# Side-chain changes in a minibinder for a VapC9 PIN-like protein

The target was the VapC9 PIN-like domain-containing protein from a Candidatus Woesearchaeota archaeon.

Target sequence: MKQIFLDTNFLLLPGQYALNIIDEIERILHEKYLLLVLDETMTEIKKIVEEQKGLHKTAARLALEIIKKNGIQIKDTSLLQERKNTHHVDDLLFAIAHAQPFHTMIATQDKQLRERLKKRGVPCIVMKGKTHLEIM

Starting binder sequence: SQPARARAFLKGLPRMKNVWQPSAFARILKEEIAEAKKKGKSGSPDSVADQKVLKGIQKRLKKLAAQ

The two are predicted to dock like this:
């Protein structure tokens, strides 16, 4: 079963571009999967809600509703943070994907993270043309 | 920029098939417009611009819901 981790900027896409990421993931995935976010990703989204305004804040609030409504699991990274001596989401995502590269996908808009993951054979989900999702 | 993001959002809206996501967004948007109005009493340019963007999206959502 594939584990698909969604990062912060990916979870903002529905409120920024009116992209239904849940429906799009279902369209492009042809195998069973679970959707997950890191505990640190939840922290980042909540910080946006607290500190931002306008459409950016609105998108972050929608992201929280999407996570709750669709049963997206929250992964506790406290042990991984200690073991890797980091709390940075990109480093945590990379460590998780590196440990199980054949069972992990990362949904992200971060080009540098995608290039690191591609070198390890880890598939990524990306928005293309502001209109749809693709597996890269 | 917020006007460019608003335009991109509005272009995507007709493709959004999940009725729950549009409804949740409309509720959140109404709350954020009300909050921006409170802050706009000081005349802040950012608050006025935020209101305009959010109200534009709200108007389009109501139009699509009436389709």
């Amino acid at each position: 079963m594939k584990q698909i981790f969604l990062d912060t900027n990916f979870l903002l896409l529905p409120g920024q571009y009116a992209l239904n990421i849940i429906d799009e993931i279902e369209r492009i995935l042809h195998e069973k999967y679970l959707l997950l976010v890191l505990d640190e990703t939840m922290t980042e989204i909540k910080k946006i809600v607290e500190e931002q305004k306008g459409l950016h804040k609105t998108a972050a609030r929608l992201a929280l509703e999407i996570i709750k409504k669709n049963g997206i699991q929250i992964k506790d990274t406290s042990l991984l943070q200690e073991r890797k001596n980091t709390h940075h989401v990109d480093d945590l995502l990379f460590a998780i994907a590196h440990a199980q590269p054949f069972h992990t996908m990362i949904a992200t808009q971060d080009k540098q993270l995608r290039e690191r993951l591609k070198k390890r054979g880890v598939p990524c989900i990306v928005m293309k043309g502001k209109t749809h999702l693709e597996i890269m | 920029s917020q006007p460019a993001r608003a335009r991109a959002f509005l272009k995507g809206l007709p493709r959004m098939k999940n009725v729950w996501q549009p409804s949740a967004f409309a509720r959140i948007l109404k709350e954020e417009i009300a909050e921006a109005k409170k802050k706009g009493k000081s005349g802040s340019p950012d608050s006025v611009a935020d209101q305009k963007v959010l109200k534009g999206i709200q108007k389009r959502l109501k139009k699509l819901a009436a389709q």

All structures and binding effects described here came from computation, with no experimental measurement.

## Binder side chains around target Gly15

Trial 1 made the changes F9L, E31L and L54Q in the starting binder, and predicted affinity fell sharply. In the parent sequence, Phe9 of helix 1 lay against target Gly15, Gln16 and Ala18. Binder Glu31 of helix 2 formed a salt bridge with target Arg61, and binder Leu54 of helix 3 touched target Gly54 and Leu55. The variant could not be placed reliably, so lost packing and lost charge pairing were only plausible causes.

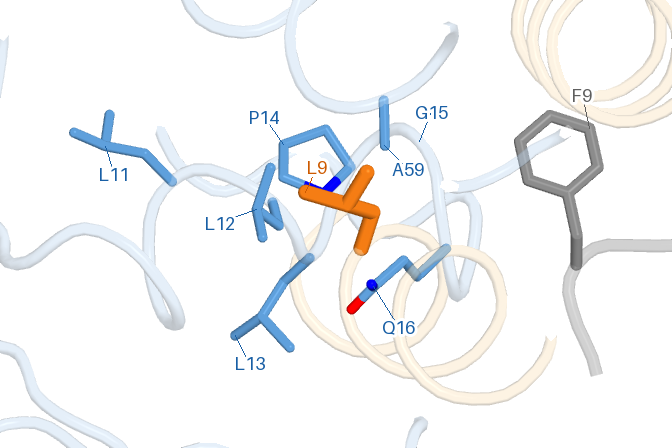
F9L is overlaid on the parent pose, with the old side chain gray, the new one orange and target residues, including Pro14, Gly15 and Gln16, blue. Dashes in these pictures mark polar contacts in a single prediction; the discussion ignores those that don't recur across predictions.

In trial 2, F9Y and M16N made the modelled interaction much weaker. Binder Met16, in the loop after helix 1, had rested on target Ala18, a nonpolar contact that the shorter, polar asparagine may not have kept. No dependable complex emerged, and the effects of the two changes could not be separated.

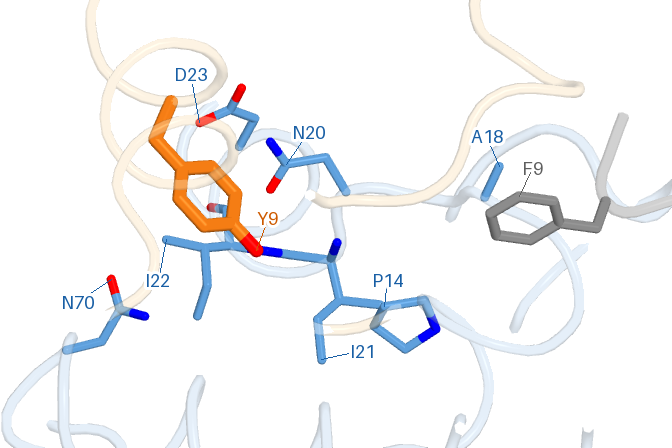
F9Y is overlaid on the parent pose, with target Pro14, Ala18 and Asn20.

Trial 3 combined Q2F, F25Y and D50E, and predicted affinity rose. Binder Tyr25 kept the packing of phenylalanine against target Gly15, Thr58 and Leu62, and added hydrogen bonds to Thr58 and the Gly15 backbone. A ring tipped with a hydroxyl seemed to suit this mix of nonpolar surface and polar groups. Binder Phe2 settled on target Leu55, which glutamine had only grazed, while binder Glu50 gave up the aspartate's contact with target Gly54.

Elsewhere, binder Leu29 and Glu32 gained packing against target Thr58. Target Lys53 lost its salt bridge to binder Asp46 and came near the like charge of binder Lys41, and some packing on target Leu55 and Ile66 disappeared. The new hydrogen bonds were a reasonable explanation for the net gain, though no change was tested alone. All three entered the parent sequence.

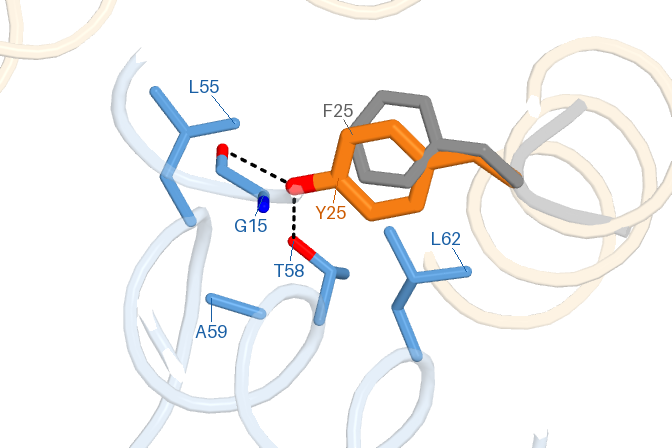
F25Y is shown among target Gly15, Thr58 and Leu62.

## Helix 1 and the surface near target Leu55

With F2E, F9Y and M16N, the trial 4 variant was predicted to bind far more weakly. Besides its packing, the parent's Phe9 made a backbone-to-backbone hydrogen bond with target Gln16. The other changes put polar groups where nonpolar ones had met target Leu55 and Ala18, possibly weakening both contacts, but the resulting arrangement was uncertain.

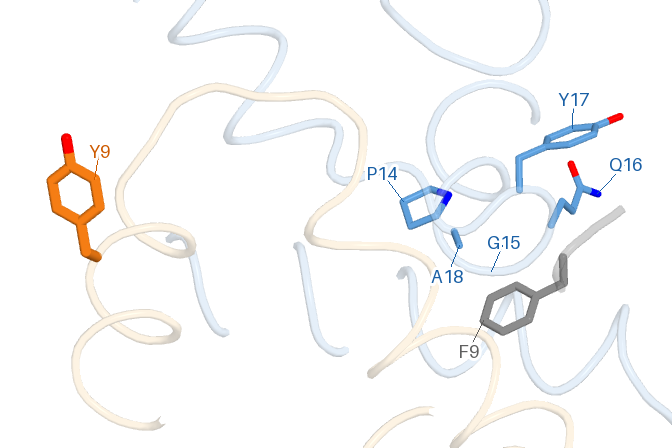
F9Y is superimposed on the parent pose beside target Pro14 through Ala18.

The pairing of F9Y with R60Q in trial 5 was computed to be strongly unfavorable. Binder Arg60, in helix 3, had no lasting contact with the target, and tyrosine retained the aromatic ring at position 9. The parent's contacts did not explain the loss, and the variant gave no trustworthy structure.

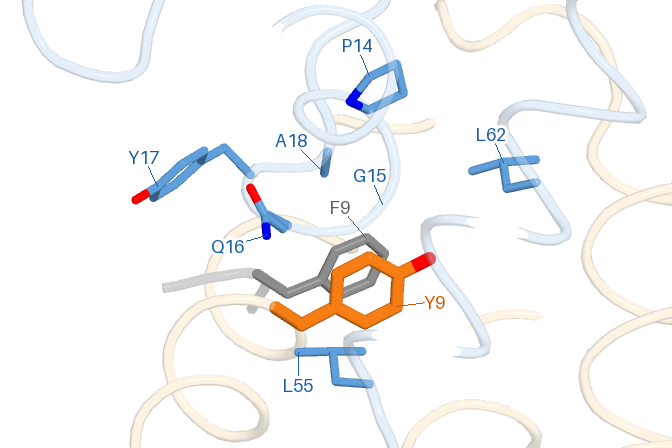
F9Y appears with target Pro14 through Ala18, Leu55 and Leu62.

Predicted affinity also fell steeply in trial 6, which joined F2E to F9Y. Glutamate offered a poor chemical match for target Leu55, where binder Phe2 had packed. Without a well-defined complex, however, the loss could not be assigned to either change.

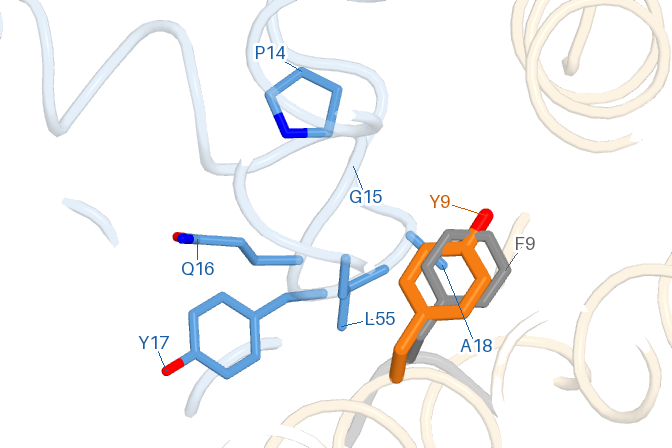
F9Y is drawn beside target Gly15, Gln16, Ala18 and Leu55.

Trial 7 introduced F2E and L29F, and the modelled interaction got much weaker. The binder lost the ring that had touched target Leu55, and a bulkier one replaced the leucine lying against target Thr58. Crowding there was possible, although the variant's position was too uncertain to show it.

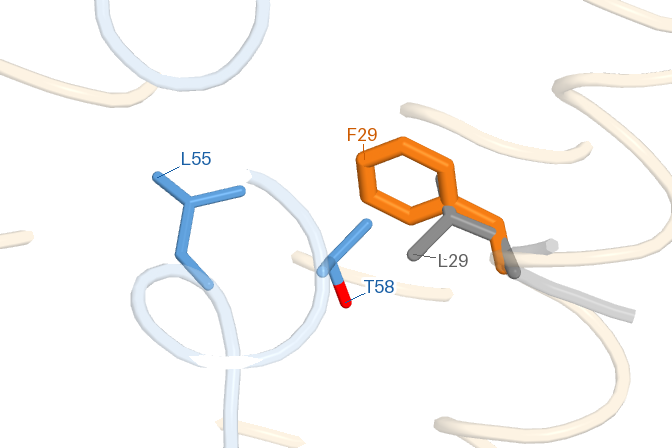
L29F is shown with target Leu55 and Thr58.

F9I, G12K and R27Y, in trial 8, lowered predicted affinity greatly and left no reliable binding mode. Binder Arg27 had paired with target Glu65 while sitting near target Arg61, so tyrosine removed an attraction along with a possible repulsion. Branched isoleucine may have fitted poorly in place of binder Phe9, and lysine added bulk where binder Gly12 had skimmed target Tyr17 and Ala18.

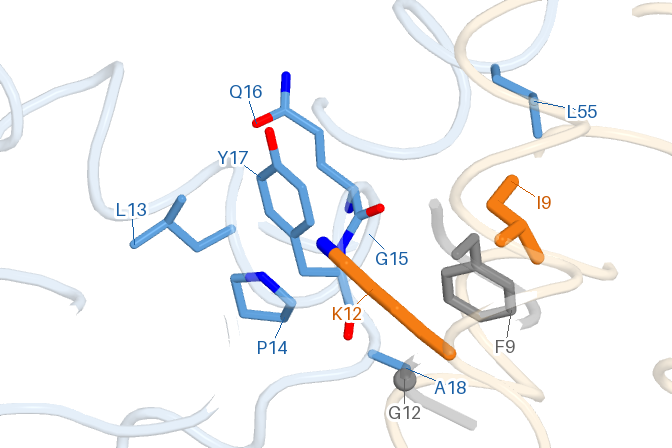
F9I and G12K are overlaid on the parent pose near target Gly15 through Ala18.

The trial 9 variant, carrying F2V and F9I, was predicted to bind much more weakly. It adopted a different pose, in which binder Val2 made no persistent contact and binder Ile9 lay against target Tyr17. The former packing on target Gly15, Gln16 and Ala18 was gone from that position, as was the backbone hydrogen bond, suggesting that one or both rings had helped to seat helix 1.

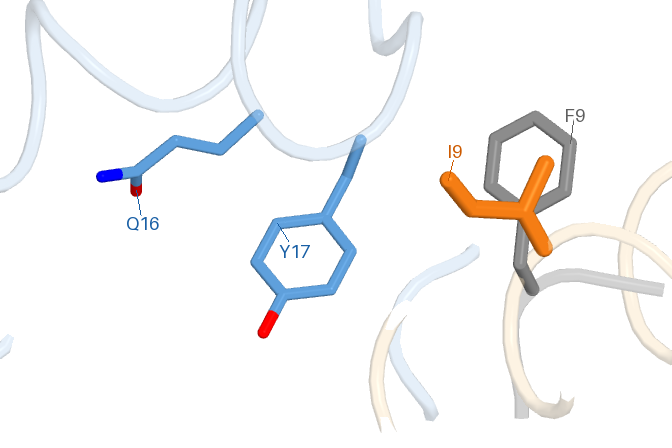
F9I is shown with target Gln16 and Tyr17, the parent binder laid onto the new pose.

## Target Ala18, Leu19 and the Lys130 loop

In trial 10, A6I, G12E and A24L were computed to be highly unfavorable. Binder Ala6 had only brushed target Leu55, as binder Gly12 had target Tyr17 and Ala18, and binder Ala24 target Leu62. These small residues may have allowed a close approach that larger ones obstructed, but no credible complex was available to check this.

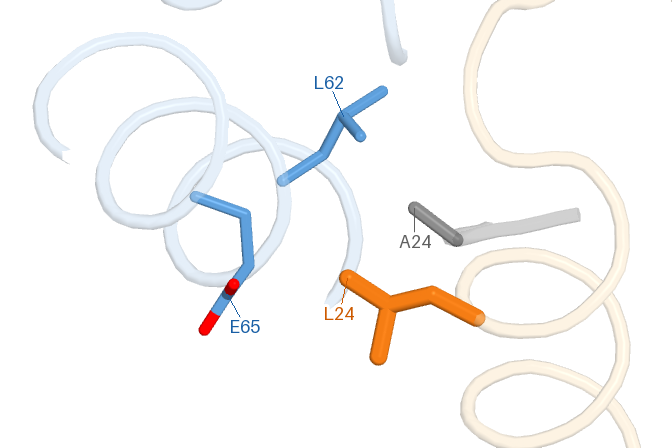
A24L is drawn with target Leu62 and Glu65.

Trial 11 shortened two side chains through L13V and Q21D, and predicted affinity dropped a long way. Binder Leu13 had packed against target Ala18, while binder Gln21 touched target Leu62 and hydrogen-bonded to the backbone of target Leu19. The new contacts were unresolved. Both replacements may have lacked reach, and a charged aspartate side chain could not donate a hydrogen bond as an amide could.

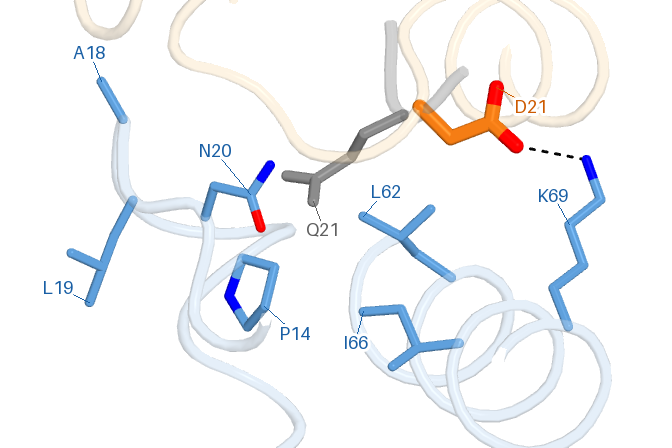
Q21D appears among target Leu19, Asn20, Leu62 and Ile66.

After A8S and R15E in trial 12, the modelled interaction was far weaker, with no settled geometry. Binder Arg15 had lain along target Thr131 and hydrogen-bonded to the backbone of target Lys130, a role glutamate was unlikely to fill. Serine also brought polarity to the spot where binder Ala8 had met target Tyr17.

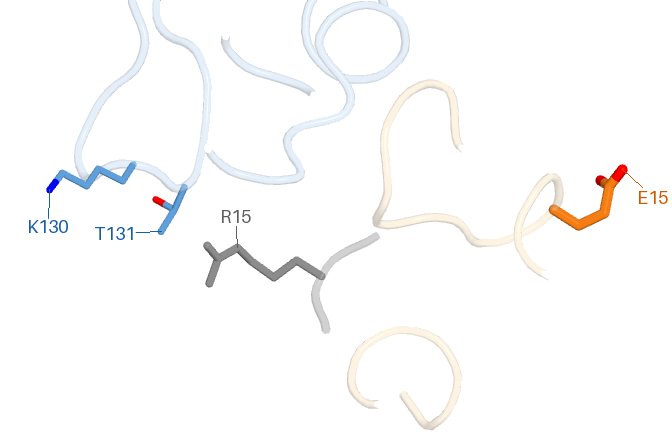
R15E is overlaid on the parent pose beside target Lys130 and Thr131.

R15M and Q21R brought another large fall in predicted affinity in trial 13. Methionine had no side-chain donor for the backbone of target Lys130, and arginine may have been too long to reproduce the bond from binder Gln21 to target Leu19. Both readings rested on the parent structure, since the variant's was uncertain.

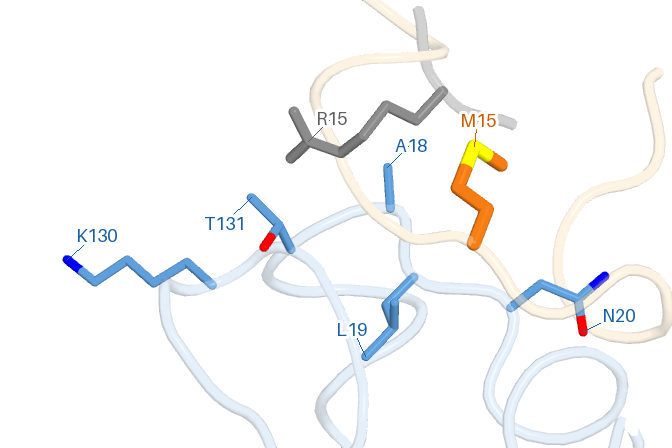
R15M is superimposed on the parent pose with target Ala18 through Asn20, Lys130 and Thr131.

Trial 14 combined A6D, F9W and R15Q, giving a design predicted to bind far more weakly. Aspartate placed a charge near target Leu55, tryptophan enlarged the ring beside target Gly15, and glutamine shortened the reach toward target Lys130. Any of these could have contributed, and no convincing pose distinguished among them.

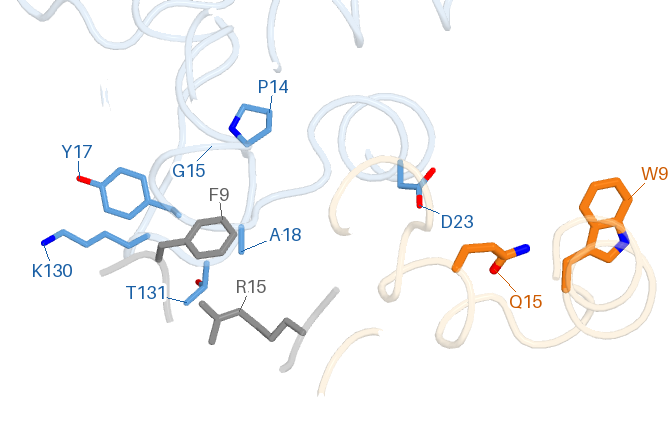
F9W and R15Q are overlaid on the parent pose with target Gly15, Tyr17, Ala18, Lys130 and Thr131.

## Helices 1 and 2 and the target's Lys57–Arg61 face

The changes of trial 15, L13K and E32Y, weakened the modelled interaction severely. Binder Glu32 had formed salt bridges with target Lys57 and Arg61, which neutral tyrosine could not preserve. Lysine meanwhile put a charge at the nonpolar contact with target Ala18. Either might have explained why the variant found no clear placement.

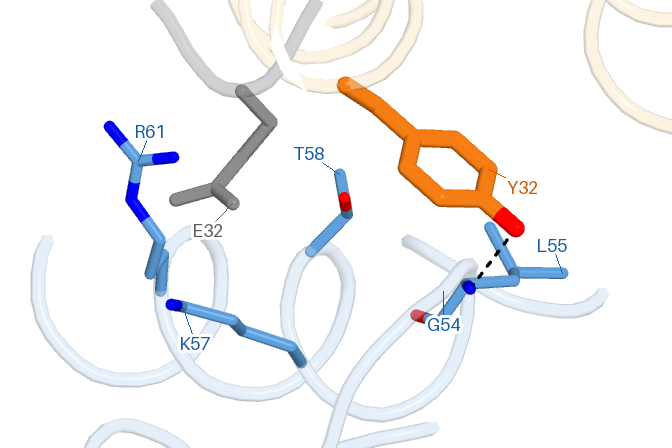
E32Y is shown with target Lys57, Thr58 and Arg61.

In trial 16, R15M with I28L was computed to be very unfavorable. Binder Ile28 had nestled among target Thr58, Arg61 and Leu62, where the different branching of leucine may have mattered. Yet the donor to the target's Lys130 backbone was removed too, and the complex was too poorly defined to apportion the loss.

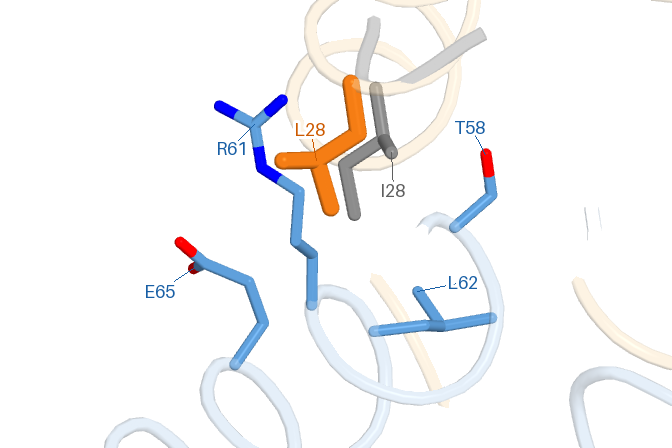
I28L is drawn among target Thr58, Arg61, Leu62 and Glu65.

Trial 17 paired F9Y with K39E, and predicted affinity rose sharply. Binder Tyr9 kept the packing on target Gly15, Gln16 and Ala18 and the backbone hydrogen bond to Gln16. Binder position 39, in helix 2, made no steady contact before or after. Binder Arg5, Met16 and Asp46 gained packing on target Leu55, Asn20 and Lys53, respectively. Binder Phe2 and Leu54 left target Leu55, and binder Arg15 lost its bond to target Lys130.

These contacts did not readily explain so large a gain. Swapping lysine for glutamate made the binder less positive, which may have eased its approach to target Lys53, Lys57 and Arg61. F9Y had also appeared in four much weaker predictions, so its value seemed to depend on the accompanying changes. Neither change was isolated, and both entered the parent sequence.

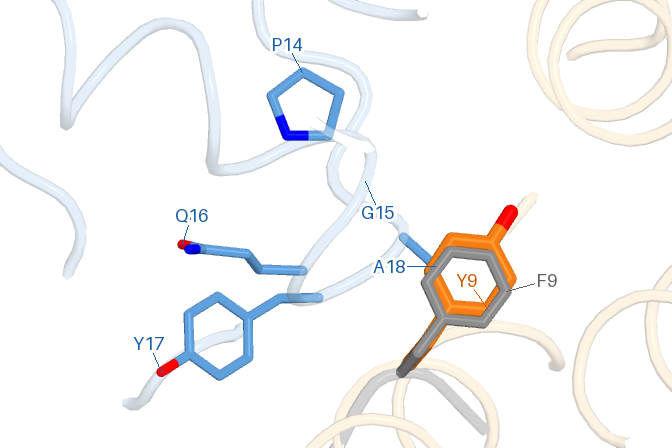
F9Y is shown beside target Pro14 through Ala18.

With E31K and E32L in trial 18, the modelled interaction got far weaker. Binder Glu31 had paired with target Arg61, and binder Glu32 with target Lys57 and Arg61. Reversing one charge and removing the other probably replaced attraction with repulsion, though no reliable structure showed this. The parent sequence was retained.

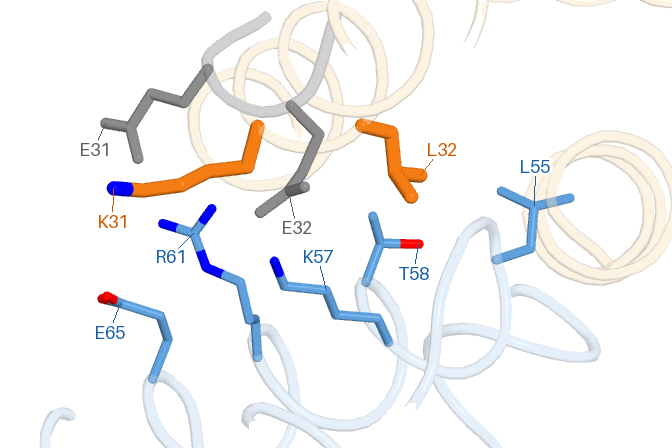
E31K and E32L are overlaid on the parent pose near target Lys57, Thr58 and Arg61.

## The whole interface

The best design came from trial 17. It carried Q2F, F9Y, F25Y, K39E and D50E, had a confidently modelled interface, and was predicted to bind far more tightly than the starting binder.

Final binder sequence: SFPARARAYLKGLPRMKNVWQPSAYARILKEEIAEAKKEGKSGSPDSVAEQKVLKGIQKRLKKLAAQ

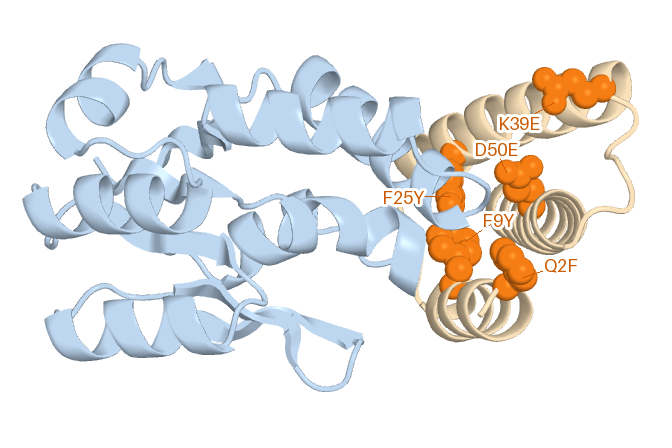
The final complex is shown with the target pale blue, the binder pale orange and the side chains that differ from the start as orange spheres.

The predictions favored aromatic rings at binder positions 9 and 25, both against target Gly15, with Tyr25 also hydrogen-bonding to that backbone and to target Thr58. They favored keeping nonpolar binder Ala8, Leu13 and Met16 against target Tyr17 and Ala18, and binder Ile28 and Leu29 around target Thr58. Binder Trp20 covered target Glu65, Ile66 and Lys69 but was never varied.

Among polar groups, the favored design kept acidic residues at binder positions 31 and 32 opposite target Lys57 and Arg61. It also retained binder Gln21 for the backbone of target Leu19, and binder Arg15 and Arg27 for target Thr131 and Glu65, respectively.

The predictions disfavored variants that removed those charge pairs, put polar groups at nonpolar contacts, enlarged binder positions 6, 12 and 24, or placed leucine, isoleucine or tryptophan at position 9. Because every trial made several changes, these preferences applied more securely to the combinations than to any single residue.